# Design review: a nanobody against a PsbP C-terminal domain-containing protein

The starting design is a 116-residue nanobody that lays all three CDR loops across the strands, loops and a helix of its target, a PsbP C-terminal domain-containing protein from Methanobrevibacter. All structures and binding effects here come from computation, not measurement.

Target: MKTFNTGKITFEYPIEWDVEKADILSNPDCIATLSKGQDNLINAVMFPTATNLDDYKIFMEDAITDDGGVIIASDFIQIAGKDAIKLHANMDTPEINFDIHTYVFIEKGDIYIFELRTLDISGESEREFKNIVSTFEILK

Starting design: EVQLVESGGGLVQPGRSLTLSCAASGFILSTDPMGWYRQAPGKQRELVAAIYFFITYYADSVKGRFTISRDNAKNSIYLQMNSLRPEDTALYYCAAVVLLIKKKYWGQGTQVTVSS

Predicted structure:
């Protein structure tokens, strides 16, 4: 296991995942991108928010269905010692079929989003992703 | 191959509004990040606004004045620019990232000039 640390947040990830301080469109809210092969991509994002988990869950579900995605599961859970949304959806487009697994946390006015996009149907990448997210800590 | 085509730039007086459009074609998903950058003469290119799924970002200099939106049916994003200032004068670029292959694409840019 390796540690990713920005001074504000930390998480641990297996050595098989390549991590970079991702700059999605040079967005300073993007914390990291992790990849394992060409079939698995994790994005971690953080930014200030005035919303709450209840409202954000509805917003996220609507965004997915508006995009033509199918929600497989959408729940409130406890992970990493925190309240979170857990969402599992499938996106089936003419070009590609993939699953999205998302964990969302809101703590002290900041939203933290971990999203896995995966082609892996075995469940291994989902389990690894859950293990990564379970190590998530917010530093003071 | 992804292509991004910007439109809506022009010459406007301070205090007026413009809407920029960016139409995406090719292999890009409606859930992939898209955004607007700008580059003024002699300055580095800077991110102005971005939309990633249901997440939006705005540079501090444009918060409250600019609004990014996405129309998934048209595979397009828009930048509504209100209360334009001379400092907003720049070449505005649309950008997108195809997350699955980690590739960023750029449009050719559309000029916005704010002058009396």

Numbering is sequential along each chain, not by an antibody scheme. CDR1 makes polar contacts with target D67 and R117. CDR2 covers a hydrophobic patch including target V45, F47 and F59, while CDR3 and the framework gather around target L25.

## 1. A95K

Binder A95, in CDR3, only grazes target L25. The A95K mutant's predicted grip on the target is looser than before. No reliable pose emerges to explain why, and the starting sequence remains the working design.

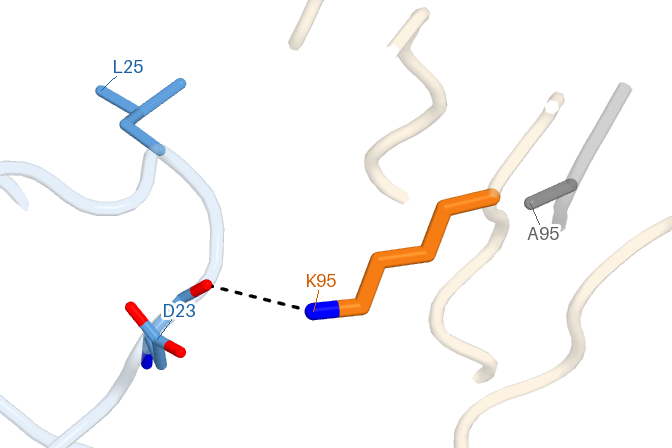
A95K near target D23 and L25, with the old side chain gray, the new one orange and target residues blue. Only one of the repeated predictions is pictured each time, with dashes for its possible hydrogen bonds; the discussion ignores those that don't recur across predictions.

## 2. Y52M/I55H

In CDR2, Y52 touches target V45 and hydrogen-bonds to E115, while I55 rests on target F47 and I113. This mutant is expected to bind more weakly than the working design. Its pose is uncertain, though methionine could not keep the tyrosine's hydrogen bond.

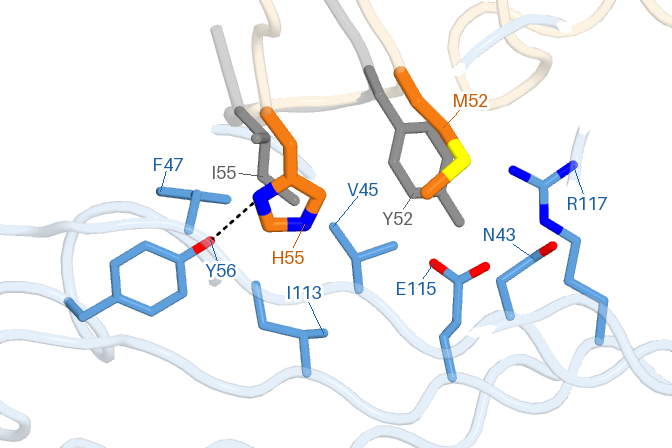
Y52M/I55H with target V45, F47, I113 and E115.

## 3. T31F/F53Y/I55H/I101F

Binder T31 hydrogen-bonds to target R117, F53 touches target A63 and I64, I55 touches target F47 and I113, and I101 has no steady partner. Predicted recognition of the target improves, and this becomes the working design.

F31 now meets target M60, A63 and I64 on the helix. Y53 moves onto target V45, F47 and I113, hydrogen-bonding to E115 and, through backbone, Y56. H55 bonds to target D29 while keeping F47, and F101 reaches target I96. The loops appear to resettle, and no single replacement can take the credit.

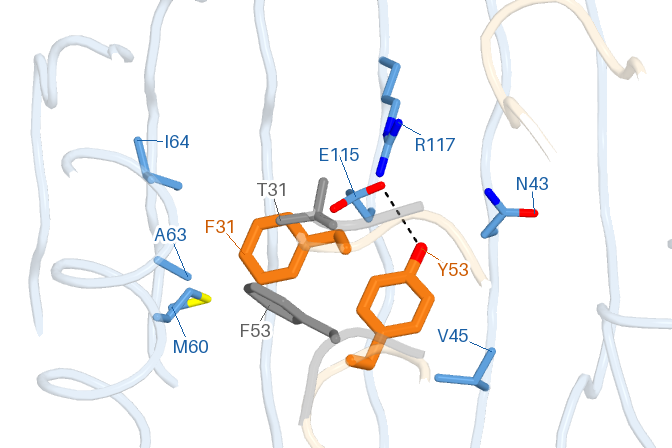
F53Y and T31F near target V45, M60, I64 and E115, with the old binder laid onto the new pose.

## 4. Y52M/T56P

Binder Y52 now hydrogen-bonds to target N27 and D29, and T56 makes no lasting contact. The modelled grip is tighter than before, so both replacements carry forward.

M52 lies against target D29, C30 and V45, and P56 brushes D29. Methionine may be affordable now because binder Y53 has taken over the bond to target E115. Proline may also stiffen CDR2.

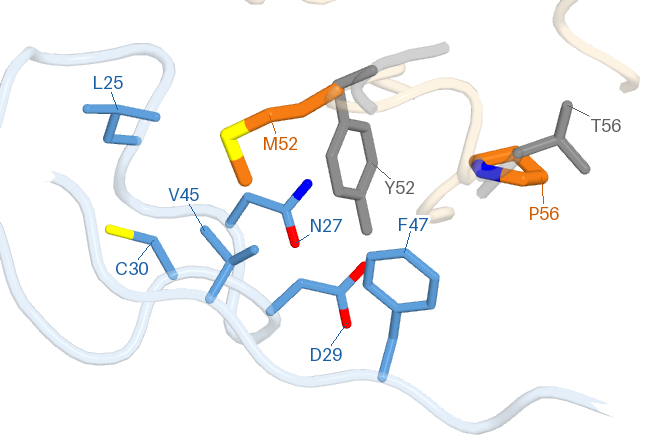
Y52M/T56P with target N27, D29, C30 and V45.

## 5. F31T/M52Y/H55V/F101I

Binder F31 now skims target I64, E115 and R117, and M52 touches target D29, C30 and V45. H55 holds target D29 and F47, and F101 covers target I96. Binding is expected to be far weaker than the working design's.

T31 regains a bond to target R117, Y52 meets target V45 and F47, and V55 keeps F47. These positions give up target D29, C30 and I96, which plausibly outweighs the gains.

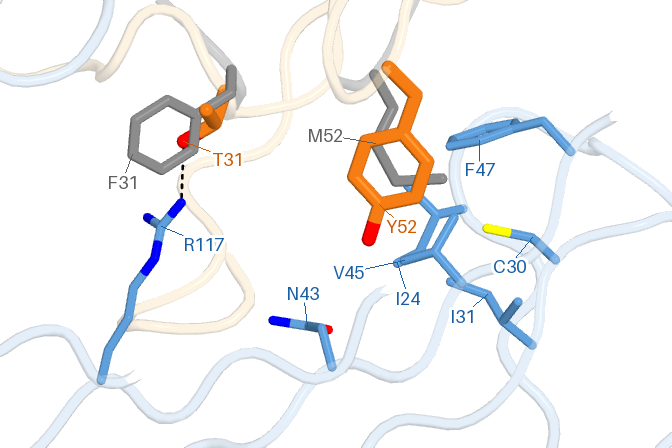
M52Y and F31T with target C30, V45, F47 and R117.

## 6. S30R/Y53F

Binder S30 hydrogen-bonds to target D67, and Y53 to target E115. Predicted recognition is far poorer than in the working design.

R30 forms a salt bridge with target D67. F53 stays against target E115 but has no hydroxyl to offer it. Covering that carboxylate without a partner may be costly, as may the bulk at position 30.

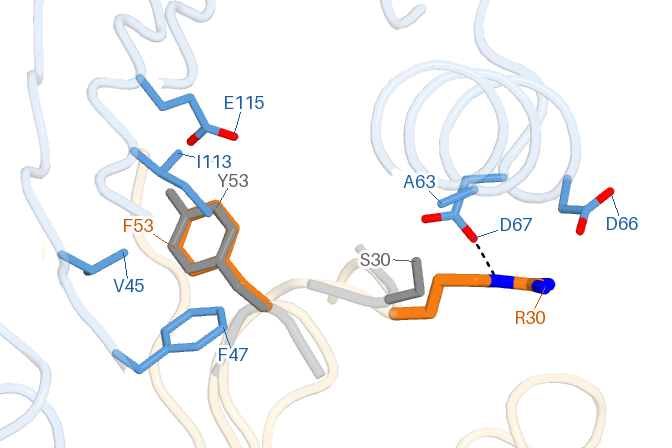
S30R/Y53F with target V45, D67, I113 and E115.

## 7. F54W

Binder F54, in CDR2, leans on target F59 and A63. The computed grip is tighter than before, and F54W joins the working design.

W54 spans target Y56, F59, M60 and A63, so the larger ring probably fills this hydrophobic helix face better. Elsewhere, binder F31 gains target I100, and binder L100 leaves target I96.

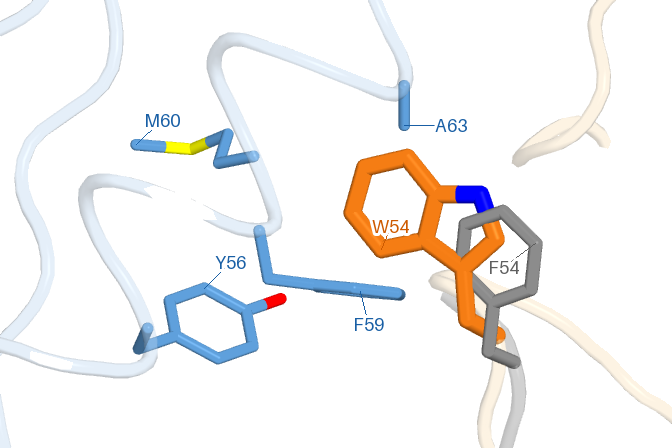
F54W with target Y56, F59, M60 and A63.

## 8. D32Q/Y53W

Binder D32 forms a salt bridge with target R117, while Y53 sits on target V45 and I113 and bonds to E115. Much weaker binding is predicted.

Q32 finds no stable partner, and W53 loses target V45 and the hydrogen bond. Two polar anchors disappear together, and either could account for the drop.

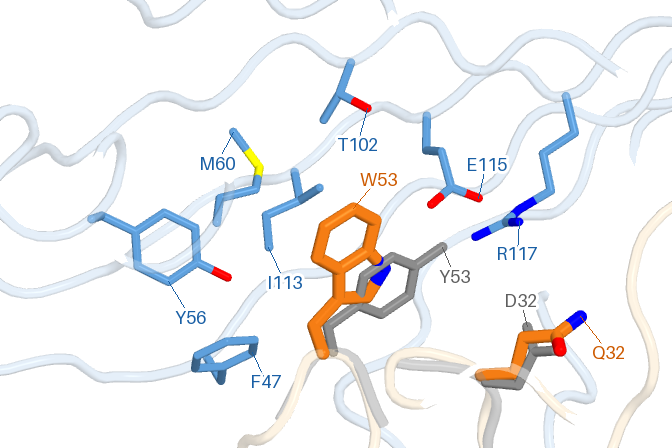
D32Q/Y53W with target I113, E115 and R117.

## 9. Y53K/Y57I/V97T/L100V

Binder Y53 bonds to target E115, and Y57 touches target N27 and P28. In CDR3, V97 touches target L25, and L100 target F98, R117 and L119. Modelled recognition is far poorer.

K53 pairs with target E115 but approaches the positive R117, so repulsion may offset the salt bridge. I57 keeps its partners, T97 loses target L25, and V100 shifts to target I96 and F98.

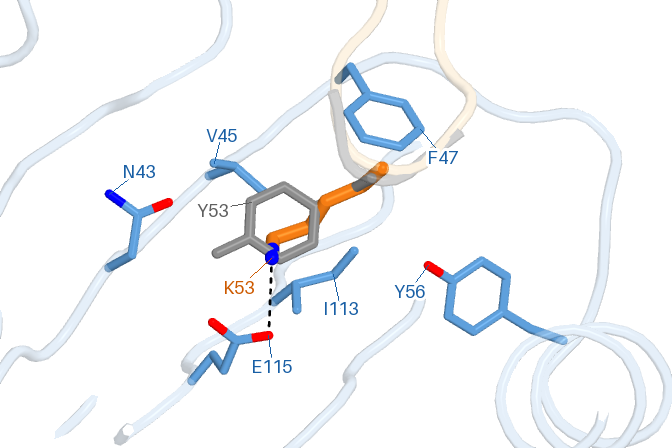
Y53K with target V45, I113 and E115.

## 10. L29I

Binder L29, in CDR1, rests against target D67 and M91. The predicted grip is looser than before. I29 only grazes these and target F98 and R117, suggesting that branching nearer the backbone fits less snugly.

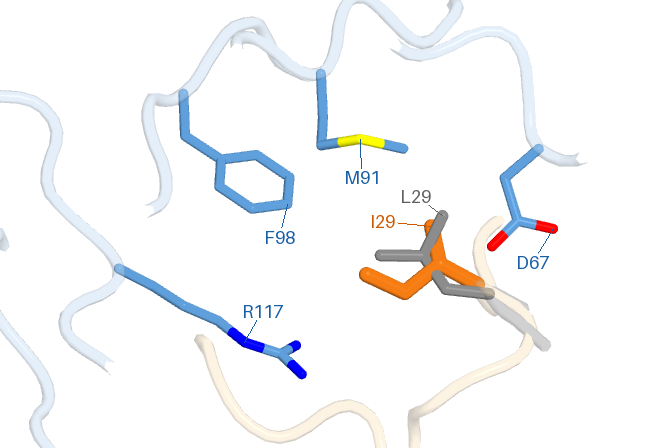
L29I with target D67, M91, F98 and R117.

## 11. F31T/H55I

Binder F31 contacts target I100 and R117, while H55 bonds to target D29 and touches F47. This mutant is expected to bind far more weakly.

T31 hydrogen-bonds to target R117, and I55 contacts target F47, Y56 and I111. That apparently cannot repay the loss of the ring at 31, the bond to target D29, or both.

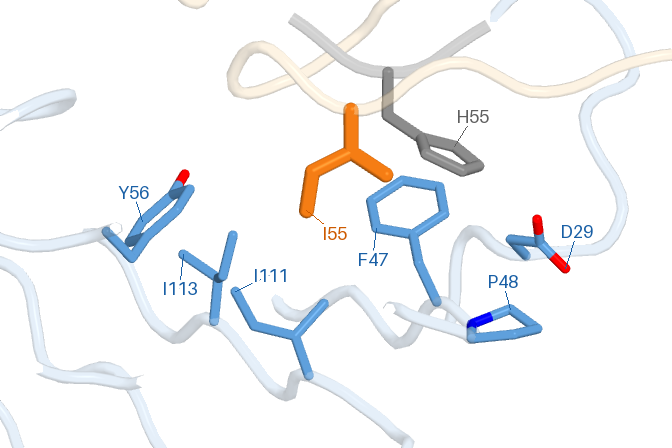
H55I with target D29, F47, Y56 and I111.

## 12. L29I/Y53R

Binder L29 touches target D67 and M91, and Y53 touches target V45, I113 and E115. Predicted recognition is far poorer, with no dependable pose. L29I alone costs less, so arginine probably adds harm, perhaps by bringing positive charge near target R117.

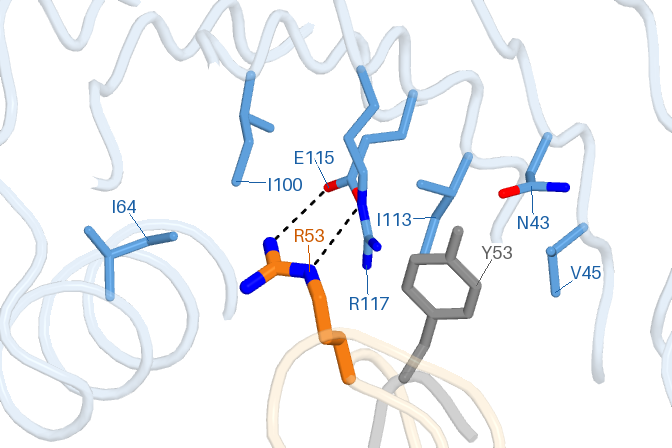
Y53R with target V45, I113, E115 and R117.

## 13. Y57L/A95K/A96F/L100V

Binder Y57 covers target N27 and P28, A95 and A96 brush target L25, and L100 meets target F98, R117 and L119. The modelled grip is much looser.

L57 and K95 make only glancing contacts, F96 makes no steady one, and V100 trades target L119 for I96. Packing seems to thin, while the added bulk gains almost nothing.

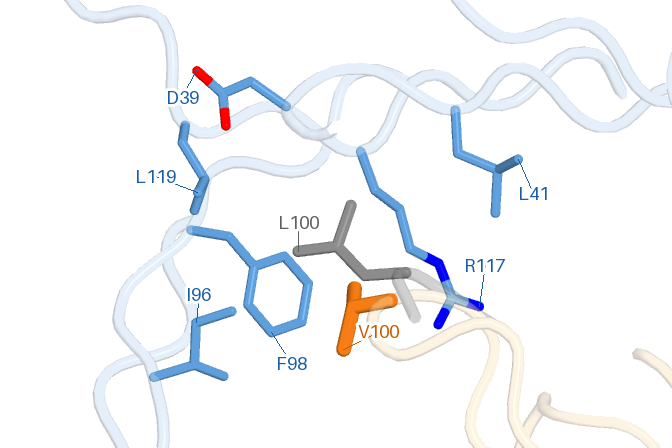
L100V with target I96, F98, R117 and L119.

## 14. Y53W/A96I/L99D/L100I

Binder Y53 bonds to target E115, and A96 skims target L25. L99 touches target I24 and R117, and L100 target F98, R117 and L119. Far weaker binding is expected.

W53 lacks the hydrogen bond, binder I96 has no steady partner, and D99 scarcely reaches target L41 and R117. Binder I100 keeps leucine's partners, so positions 53 and 99 are likelier causes.

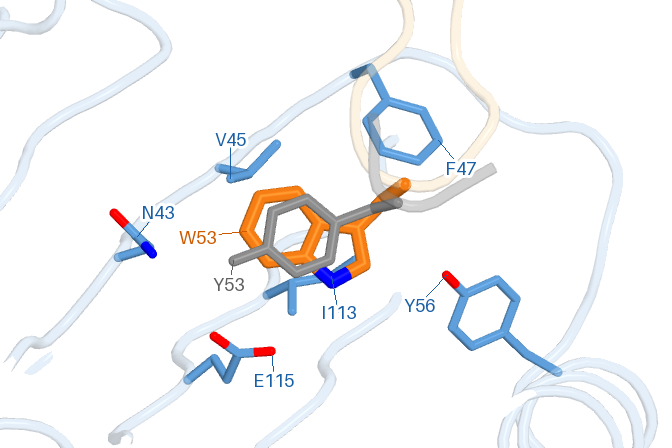
Y53W with target F47, I113 and E115.

## 15. S30Y

Binder S30 holds target D67 through side-chain and backbone hydrogen bonds. Computed recognition is far poorer.

Y30 lies on target A63, I64 and D67 but keeps only the backbone bond. Binder L29 loses target M91, and M52 loses target N27 and D29, suggesting that the ring displaces the binder.

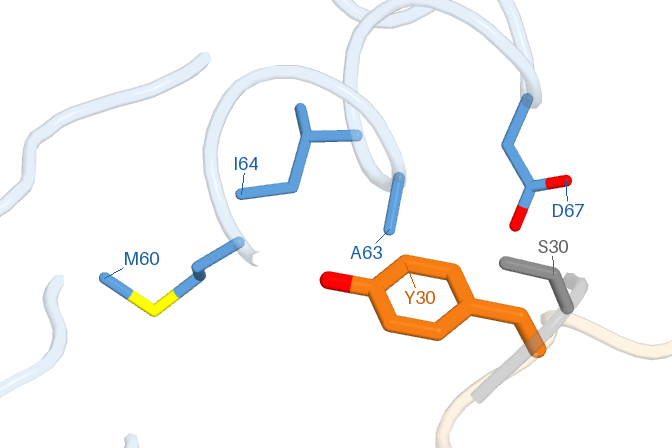
S30Y with target A63, I64 and D67.

## 16. M52Y

Binder M52 nestles among target N27, D29, C30 and V45. The predicted grip is looser than before. Y52 keeps only V45, and binder W54 loses target M60. In this pose, flexible methionine probably follows the target loop better than a rigid ring.

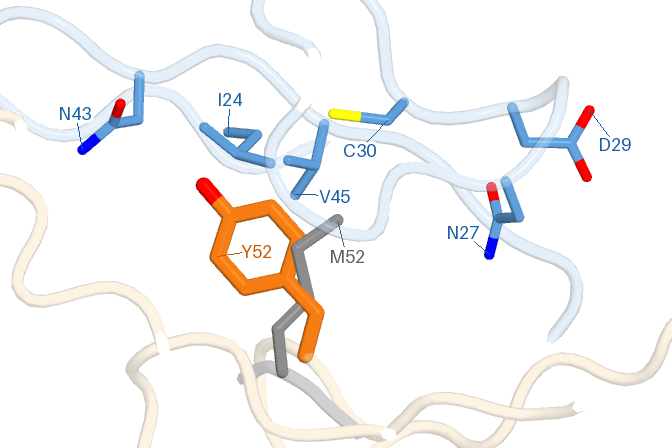
M52Y with target N27, D29, C30 and V45.

## 17. F31T/M52Y/H55I/K104R

Binder F31 touches target I100 and R117, M52 and H55 share the loop around target D29, and K104 grazes target D23 and L25. Binding is predicted to be far weaker than the working design's.

T31 bonds to target R117, and R104 to the backbone of target D23. Y52 meets target I24, C30, V45 and F47, and I55 meets target F47 and I111. As in mutants 5 and 11, losing the ring at 31 and the hold on target D29 is a plausible cause.

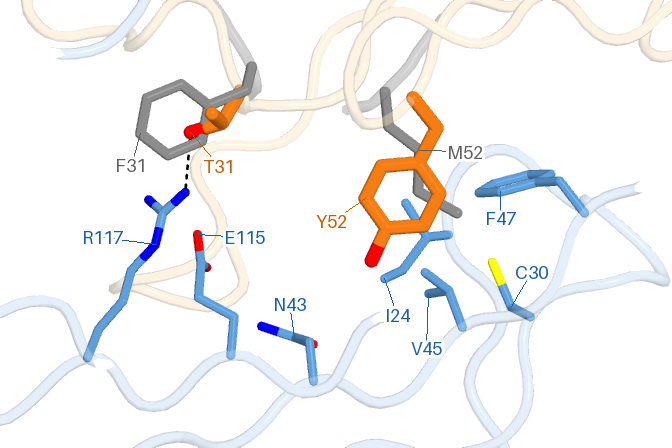
M52Y and F31T with target I24, C30, V45, F47 and R117.

## The final design and what the target favors

The best design is mutant 7, carrying T31F/Y52M/F53Y/F54W/I55H/T56P/I101F. It is predicted to bind far better than the start, with a confidently modelled interface.

Final design: EVQLVESGGGLVQPGRSLTLSCAASGFILSFDPMGWYRQAPGKQRELVAAIMYWHPYYADSVKGRFTISRDNAKNSIYLQMNSLRPEDTALYYCAAVVLLFKKKYWGQGTQVTVSS

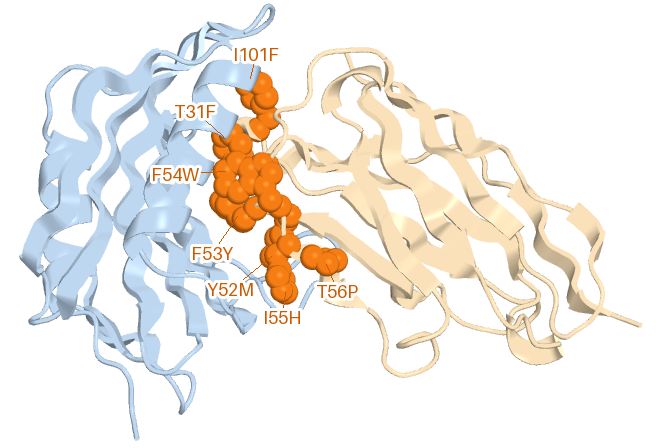
The final complex, with the target pale blue, the binder pale orange and the changed side chains as orange spheres.

The predictions favor hydrophobic packing anchored by well-placed polar groups. Single replacements support leucine at binder position 29, a small hydrogen-bonding serine at 30, flexible methionine at 52 and tryptophan at 54 against the target helix.

Evidence from combined replacements is less direct. It favors binder Y53 bonding to target E115, D32 pairing with target R117, H55 bonding to target D29, and phenylalanine at 31. It also supports keeping binder Y57 and hydrophobic side chains at CDR3 positions 97 and 99 to 101.

The predictions disfavor bulk at binder position 30, isoleucine at 29 and lysine at 95. Every mutant that gives up Y53, or F31 and H55 together, fares far worse, even when it gains a salt bridge or new packing.